Engineer: The target, a DUF3240 domain-containing protein from a Rhodocyclaceae bacterium, presents a site where helix, loop and strand meet. A binder must fit a surface that mixes nonpolar side chains with polar groups that are costly to pull away from water.

The target sequence is: MSSTRHNACLKLILPSALEEQVIDHLLRHPEGVGPFLAYRADGHGRPGSIASSGEQVRGRAARVVVEIQLDAGRAPALVAGLKAELPNADIAWWLTPLMDSGDFS

The starting nanobody is: QVQLVESGGGLVQAGGSLRLSCAASGSILNMYYTGWYRQAPGKQRELVAAINSGGKTTYADSVKGRFTISRDNAKNTVYLQMNSLKPGDTAVYYCNLWIERGFLFVLYWGQGTQVTVSS

In silico complex, binder last:
Amino acid sequence: MSSTRHNACLKLILPSALEEQVIDHLLRHPEGVGPFLAYRADGHGRPGSIASSGEQVRGRAARVVVEIQLDAGRAPALVAGLKAELPNADIAWWLTPLMDSGDFS
Amino acid sequence: QVQLVESGGGLVQAGGSLRLSCAASGSILNMYYTGWYRQAPGKQRELVAAINSGGKTTYADSVKGRFTISRDNAKNTVYLQMNSLKPGDTAVYYCNLWIERGFLFVLYWGQGTQVTVSS
């Protein structure tokens, strides 16, 4: 049985308003993309990233983090495609090696 | 595990119709996003149609107006109704399915079903 274990993890940090569009992009471009999840986080320390008046009053930015297991070789194309669809969007990203993964099934 | 089983492929004359089914079996919580892709010999696999959990559909330009995707959540099955078939629709058709499993969205592919449209 061939393994479908991916060797990298791409993290995207994005404004909550962009969650649906970013996730839809992933769903439409499945080649080389593995399991992913999304969760909320509060952003700190970047004044220019605070966009809404509610966020500016609290000094925090509501963010969604999308964590994607994927083939490392496909990450540049995926990032480029997201940038093309969402130019100038307030999205940060990291790519890290994934040493191992699994589940208890 | 989850298995996807495509059915409904075959040989059909141009102008004819086929209905493809993709049934998901195994341990699944829900179907999140599913679609049909096709691959002709020597070509890359291309999206044909997709449907999300809210029922929103997406179609390749080449099949709009002729193909319809639908889903039956009670049966964990997705369908592709293909009308007005053309020889250019000849390909292996694959379904895929994103599901929630262990709080992740995980992708499964079927093994494919052949559609051949004769002139």
């Amino acid at each position: 049985m061939s393994s479908t274990r991916h060797n990298a993890c791409l993290k995207l940090i994005l404004p909550s308003a962009l969650e649906e569009q970013v996730i839809d992009h992933l769903l439409r471009h499945p080649e080389g993309v593995g399991p992913f999840l999304a969760y909320r986080a509060d952003g700190h320390g970047r004044p220019g990233s605070i966009a809404s008046s509610g966020e500016q009053v609290r000094g925090r930015a509501a963010r969604v983090v999308v964590e994607i297991q994927l083939d490392a070789g496909r990450a540049p194309a995926l990032v480029a495609g997201l940038k093309a669809e969402l130019p100038n969007a307030d999205i940060a990203w990291w790519l890290t090696p994934l040493m191992d993964s699994g589940d208890f099934s | 595990q989850v298995q996807l089983v495509e059915s409904g492929g075959g040989l059909v004359q141009a102008g004819g119709s086929l209905r493809l089914s993709c049934a998901a079996s195994g341990s699944i919580l829900n179907m999140y996003y599913t679609g049909w892709y096709r691959q002709a010999p020597g070509k890359q696999r291309e999206l044909v149609a997709a449907i999300n959990s809210g029922g929103k559909t997406t179609y390749a330009d080449s099949v709009k107006g002729r193909f319809t995707i639908s889903r039956d959540n009670a049966k964990n099955t997705v369908y592709l109704q293909m009308n007005s078939l053309k020889p250019g629709d000849t390909a292996v058709y694959y379904c895929n399915l994103w599901i929630e499993r262990g709080f992740l969205f995980v992708l499964y592919w079927g093994q494919g079903t052949q559609v051949t449209v004769s002139s």

Analyst: All structures and binding outcomes here are computed rather than measured. Numbering runs sequentially along each chain, not by an antibody scheme.

Engineer: The first trial is Y33R, in the binder's CDR1, where Tyr33 rests against target Leu27. Should we consider it a downgrade?

Analyst: Yes, a predicted downgrade, so the starting design stays. No reliable binding pose emerges, leaving the cause unclear.

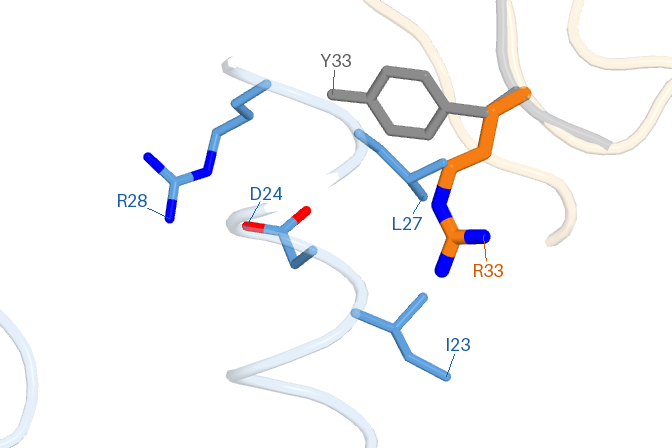
Y33R is overlaid on the earlier pose near target Ile23, Asp24, Leu27 and Arg28, with the old side chain gray, the new one orange and target residues blue. In every panel, a dashed line is a polar contact in that particular model; the text counts only contacts that most of the models share.

Engineer: In CDR3, Phe105 touches target Phe36, their backbones hydrogen-bonded, and Val106 meets target Pro35. Is binding diminished with F105E and V106A?

Analyst: Yes, predicted binding is diminished, and neither is kept. The pose is uncertain, but adding charge while removing nonpolar surface may suit this hydrophobic patch poorly.

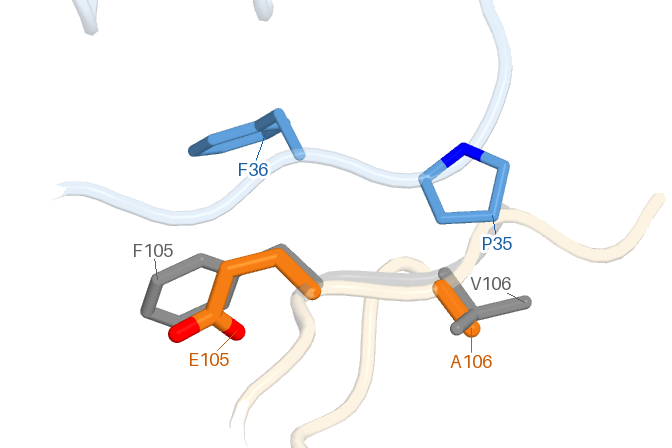
F105E and V106A are shown with target Pro35 and Phe36.

Engineer: Binder Arg101 hydrogen-bonds to target Ser105, while binder Leu104 lies against target Pro35 and Leu37. What follows from R101W with L104F?

Analyst: Probably weaker engagement, so both are dropped. Two bulky rings might disturb CDR3, though there is no dependable pose to confirm it.

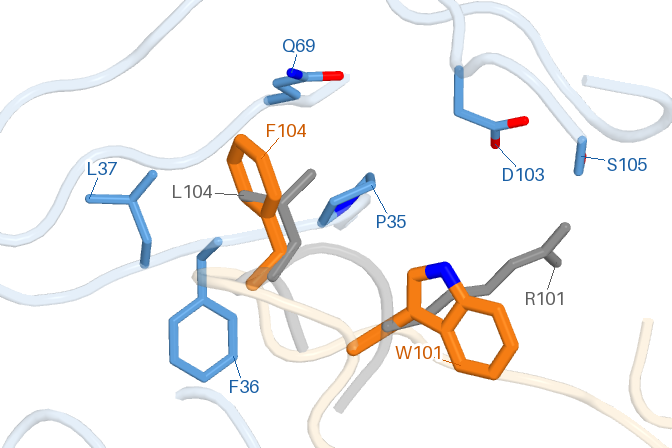
R101W and L104F are shown near target Pro35, Leu37, Asp103 and Ser105.

Engineer: How does L104F with F105Y affect binding strength? The original residues cover the target strand from Pro35 to Leu37.

Analyst: Predicted strength is about the same, and the starting design stays. Phe104 touches target Pro35, Phe36 and Leu37, while Tyr105 keeps the packing and backbone bond with Phe36. Both positions apparently accommodate these rings.

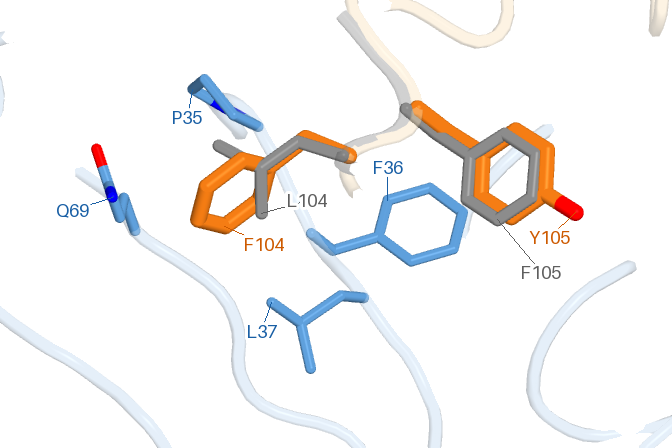
L104F and F105Y are shown with target Pro35, Phe36, Leu37 and Gln69.

Engineer: Y33R now comes with L107N in CDR3. Tyr33 contacts target Leu27, and Leu107 contacts target Pro30. Is the pair likely to be harmful?

Analyst: No, likely beneficial, and it becomes the best design so far. Arg33 lies along target Leu27 and Arg28 and hydrogen-bonds to the Leu27 backbone, while Asn107 bonds to the backbone of target Val33. Binder Trp98 also gains a bond to the Leu27 backbone, and binder Asn96 reaches Pro30. Since Y33R alone fares worse, Asn107 may seat the binder so that arginine becomes useful.

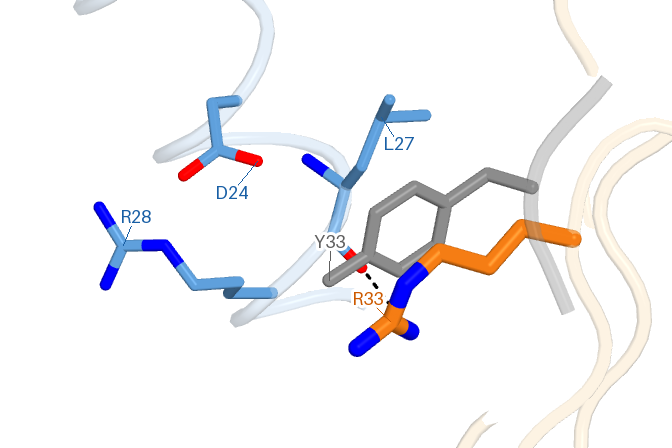
Y33R is shown with target Asp24, Leu27 and Arg28.

Engineer: In that design, Arg101 has no steady partner, and Phe105 still holds target Phe36. Should we expect improvement from R101Y with F105R?

Analyst: No, expect a steep decline, and both are discarded. The binder has no trustworthy placement. Arginine may be a poor substitute for the ring beside Phe36, although R101Y could contribute.

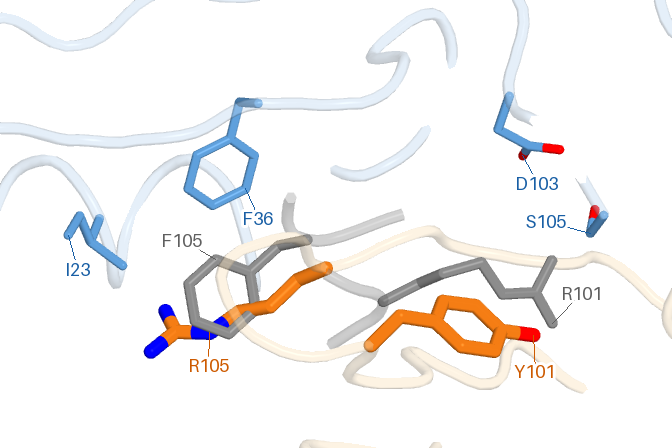
R101Y and F105R are overlaid on the earlier pose near target Ile23, Phe36, Asp103 and Ser105.

Engineer: F105S and N107W replace the binder's ring at target Phe36 and its amide at the target Val33 backbone. Is that a downgrade?

Analyst: Yes, a large predicted downgrade, so neither carries forward. No clear pose forms. Serine plausibly covers too little, and tryptophan may crowd the target loop.

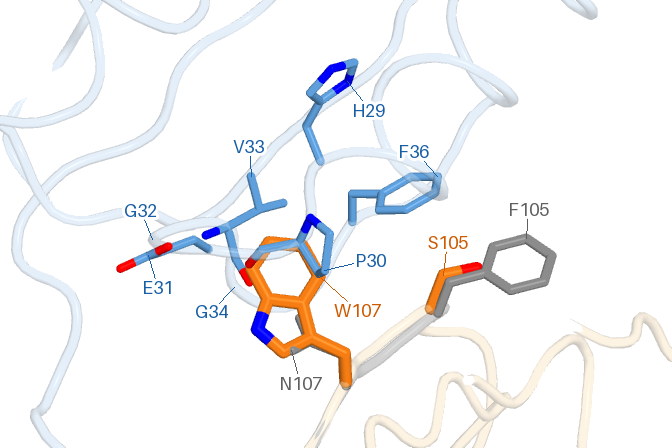
F105S and N107W are overlaid on the earlier pose near target Pro30, Val33, Gly34 and Phe36.

Engineer: In CDR3, Phe103 only grazes target Phe36 and Leu37, and Val106 sits against target Pro35. Do F103R and V106N diminish binding?

Analyst: No, predicted binding is greatly enhanced, and both are kept. Arg103 forms a salt bridge with target Glu19 and settles against target Ala38, making a backbone-to-backbone hydrogen bond and another bond to that backbone, despite the like charge of nearby target Arg40. Asn106 hardly reaches Pro35, but binder Phe105 gains target Ile23, and binder Asn107 bonds to the target Pro30 backbone. Longer pairing along the strand is a plausible reason, though neither mutation is isolated.

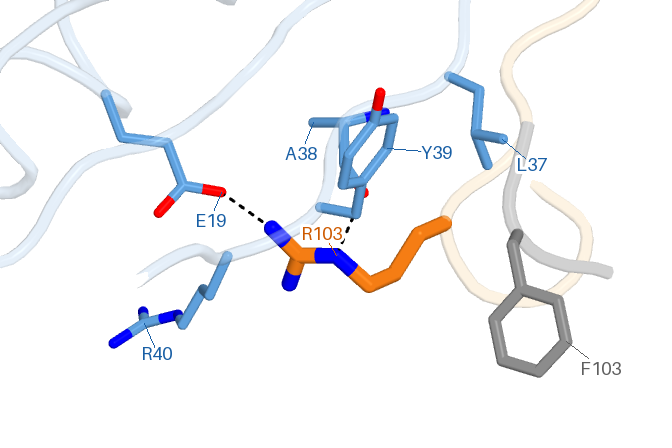
F103R is shown with the old binder overlaid on the new pose, near target Glu19, Ala38, Tyr39 and Arg40.

Engineer: Binder Glu100 has no lasting target contact, while Phe105 now touches target Ile23, Leu27 and Phe36. What do you predict for E100R with F105Y?

Analyst: Probably stronger engagement, and both join the best design so far. Tyr105 retains Ile23, Phe36 and the backbone bond but not Leu27, and binder Arg103 gains target Tyr39. Arg100 finds no steady partner. The contacts do not clearly explain the gain, and F105Y is also part of an earlier neutral pair.

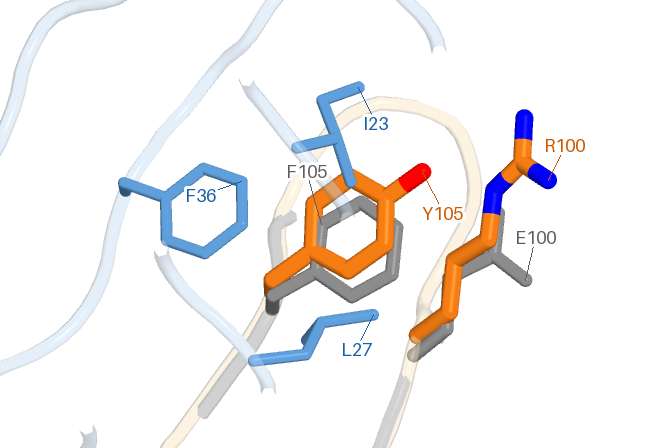
E100R and F105Y are shown with target Ile23, Leu27 and Phe36.

Engineer: Binder Asn107 hydrogen-bonds to the backbones of target Pro30 and Val33. What is the impact of N107Y?

Analyst: Computed binding strength decreases sharply, so asparagine stays. The pose becomes uncertain. Tyrosine is probably too large to reproduce a compact amide's bonds to this loop.

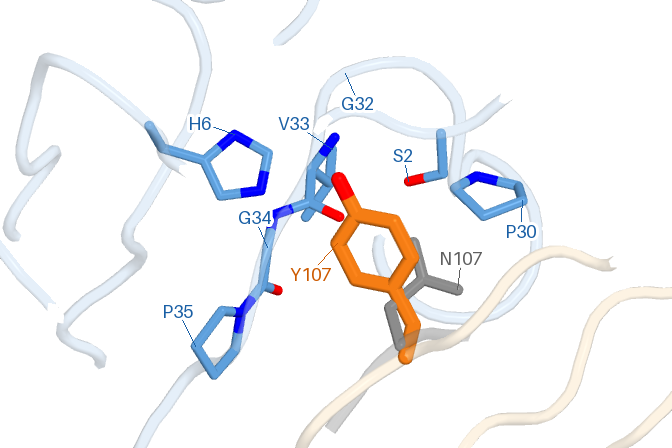
N107Y is overlaid on the earlier pose near target Pro30, Gly32, Val33 and Gly34.

Engineer: Is N106T with N107D likely to be harmful? Binder Asn106 just brushes target Pro35, and Asn107 makes those same loop bonds.

Analyst: Yes, likely very harmful, and the pair is dropped. No convincing pose remains. Aspartate matches asparagine in size, but its side chain cannot donate hydrogen bonds to backbone carbonyls, which could explain the loss. Threonine may also play a part.

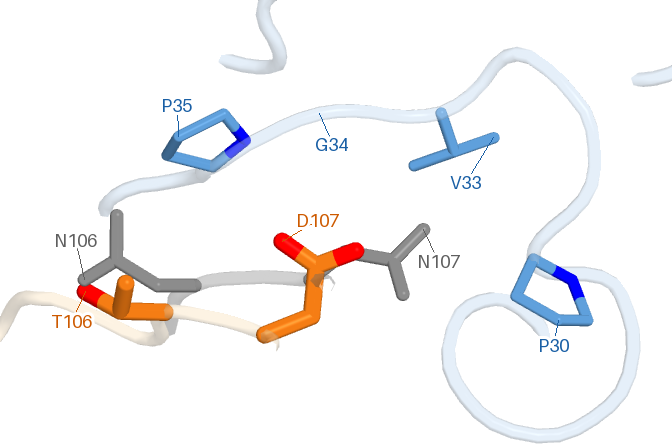
N106T and N107D are shown with target Pro30, Val33, Gly34 and Pro35.

Engineer: Binder Arg33 engages target Leu27 and Arg28, while Asn107 holds the adjoining loop. Should R33E with N107D improve the binder?

Analyst: No, expect a large decline, and neither is kept. Glu33 still touches Leu27 but loses the backbone bond and Arg28. Asp107 only skims target Pro30 and Val33, although binder Asn106 now meets target Pro35. Both mutations replace hydrogen-bond donors with acids, which probably suit backbone oxygens poorly.

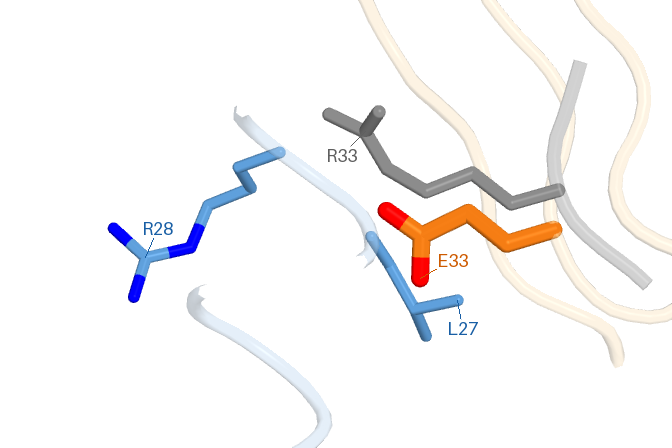
R33E is shown with target Leu27 and Arg28.

Engineer: In CDR3, Trp98 bonds to the target Leu27 backbone and contacts Leu27, Pro30, Val33 and Phe36. Binder Tyr105 covers target Ile23 and Phe36. Is W98I with Y105I a downgrade?

Analyst: Yes, a severe predicted downgrade, so both rings stay. There is no reliable pose. Isoleucine is hydrophobic too, which suggests that greasiness cannot replace the reach, flat shape or hydrogen bonding of these aromatics.

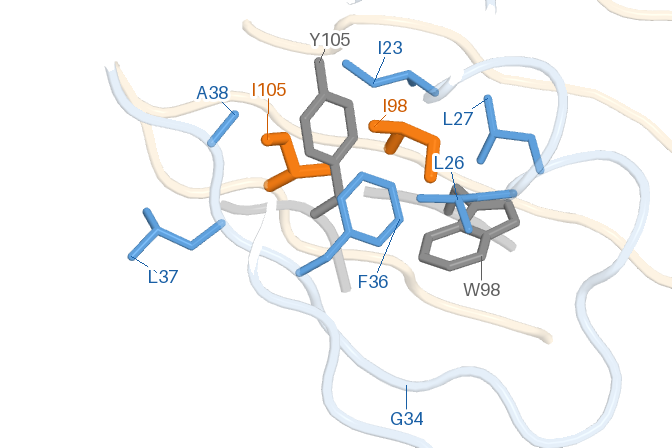
W98I and Y105I are shown near target Ile23, Leu26, Leu27 and Phe36.

Engineer: Binder Arg103 bonds to target Ala38 and touches Tyr39, while binder Leu104 rests on target Leu37. Is binding diminished by R103H with L104D?

Analyst: Yes, modelled binding is greatly diminished, and both are set aside. His103 keeps the Ala38 bonds but loses Tyr39, and Asp104 scarcely reaches target Phe36 and Leu37. Backbone pairing seems insufficient without the surrounding packing, though either mutation could dominate.

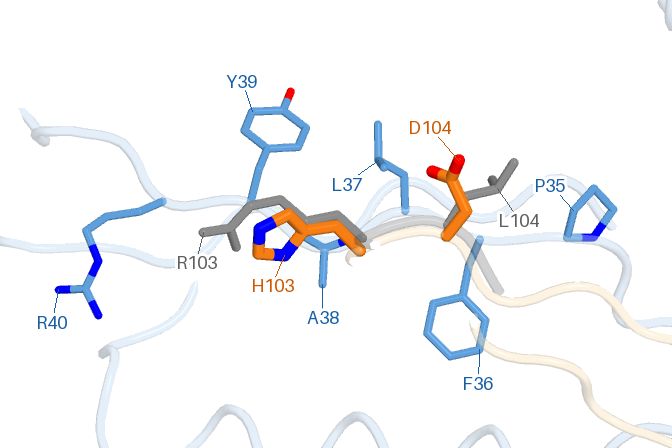
R103H and L104D are shown along the target strand from Pro35 to Arg40.

Engineer: In CDR1, Tyr32 leans on target Leu27. What is the consequence of Y32A?

Analyst: Probably stronger engagement, giving a new best design so far. Ala32 still touches Leu27, and binder Tyr105 now reaches it too. Removing the ring may let the binder settle more closely around that leucine.

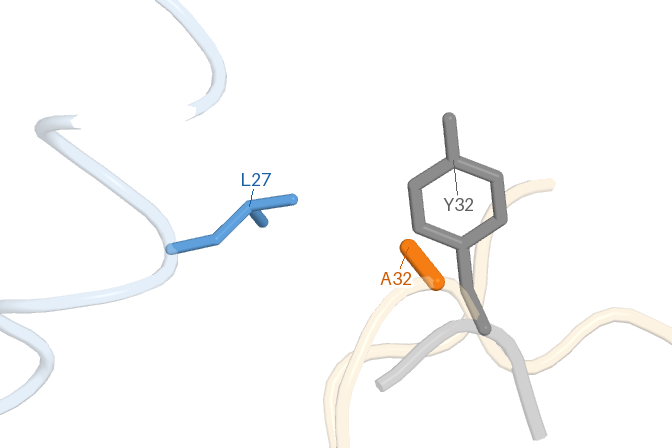
Y32A is shown with target Leu27.

Engineer: What do W98M and Y105F do to binding strength? Binder Trp98 spans target Leu27, Pro30, Val33 and Phe36, and Tyr105 meets target Ile23, Leu27 and Phe36.

Analyst: Predicted strength decreases greatly, so neither is adopted. Phe105 keeps tyrosine's contacts, but Met98 loses Pro30, Val33 and the bond to the Leu27 backbone. The salt bridge from binder Arg45 to target Glu31 also disappears. This points toward the loss of tryptophan, without isolating it.

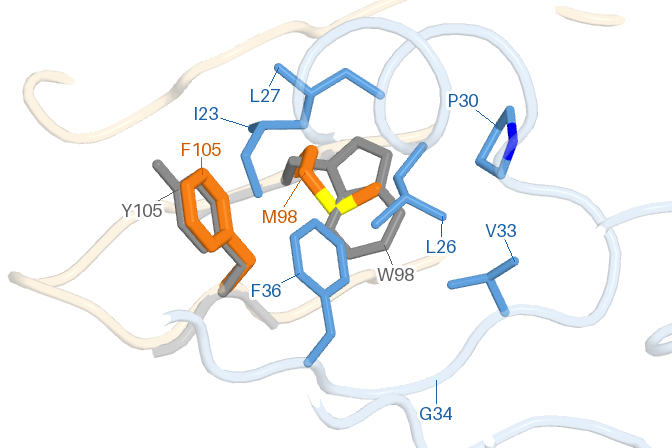
W98M and Y105F are shown near target Ile23, Leu27, Pro30, Val33 and Phe36.

Engineer: In CDR2, Asn52 and Thr58 have no steady target contacts. Are N52D and T58D likely to be harmful?

Analyst: No, likely neutral, and they are not carried forward. Neither aspartate engages the target, presumably because both lie outside the interface.

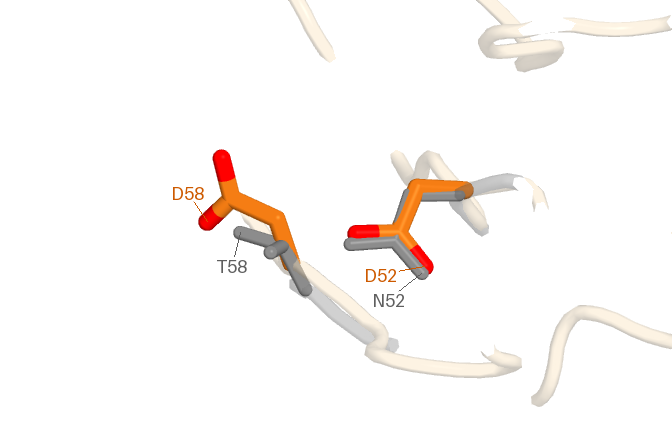
N52D and T58D are shown with no target residue close enough to draw.

Engineer: Which design is best overall?

Analyst: The one carrying Y32A, Y33R, E100R, F103R, F105Y, V106N and L107N. It is predicted to bind far better than the start, with a confidently modelled interface.

Its sequence is: QVQLVESGGGLVQAGGSLRLSCAASGSILNMARTGWYRQAPGKQRELVAAINSGGKTTYADSVKGRFTISRDNAKNTVYLQMNSLKPGDTAVYYCNLWIRRGRLYNNYWGQGTQVTVSS

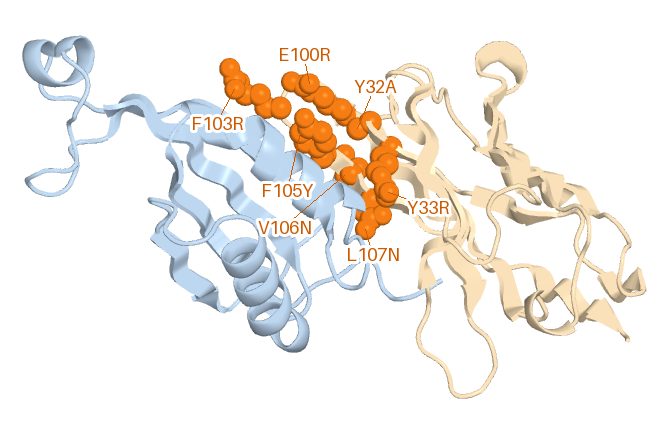
The final complex is shown with the target pale blue, the binder pale orange and side chains that differ from the start as orange spheres.

Engineer: What does this target want from a binder?

Analyst: The predictions favor an aromatic center flanked by hydrogen bonds to the target's backbone. Binder Trp98 and a ring at 105, here tyrosine, cover the patch around target Ile23, Leu27 and Phe36. Binder Asn107 offers a compact amide to target Pro30 and Val33. In its company, binder Arg33 bonds to target Leu27, with a small alanine favored at binder position 32.

Along the strand, binder Arg103 pairs with target Ala38 and touches Tyr39, though its Glu19 salt bridge does not persist, and a nonpolar residue at binder position 104 covers target Leu37. In the framework, Tyr37 and Trp109 meet target Pro30, and Arg45 pairs with target Glu31.

The predictions disfavor bulky rings at binder position 107, nonaromatic residues at 98 or 105, and acids at 33, 104 or 107. Most of those warnings come from paired mutations, so they apply most firmly to the combinations tried.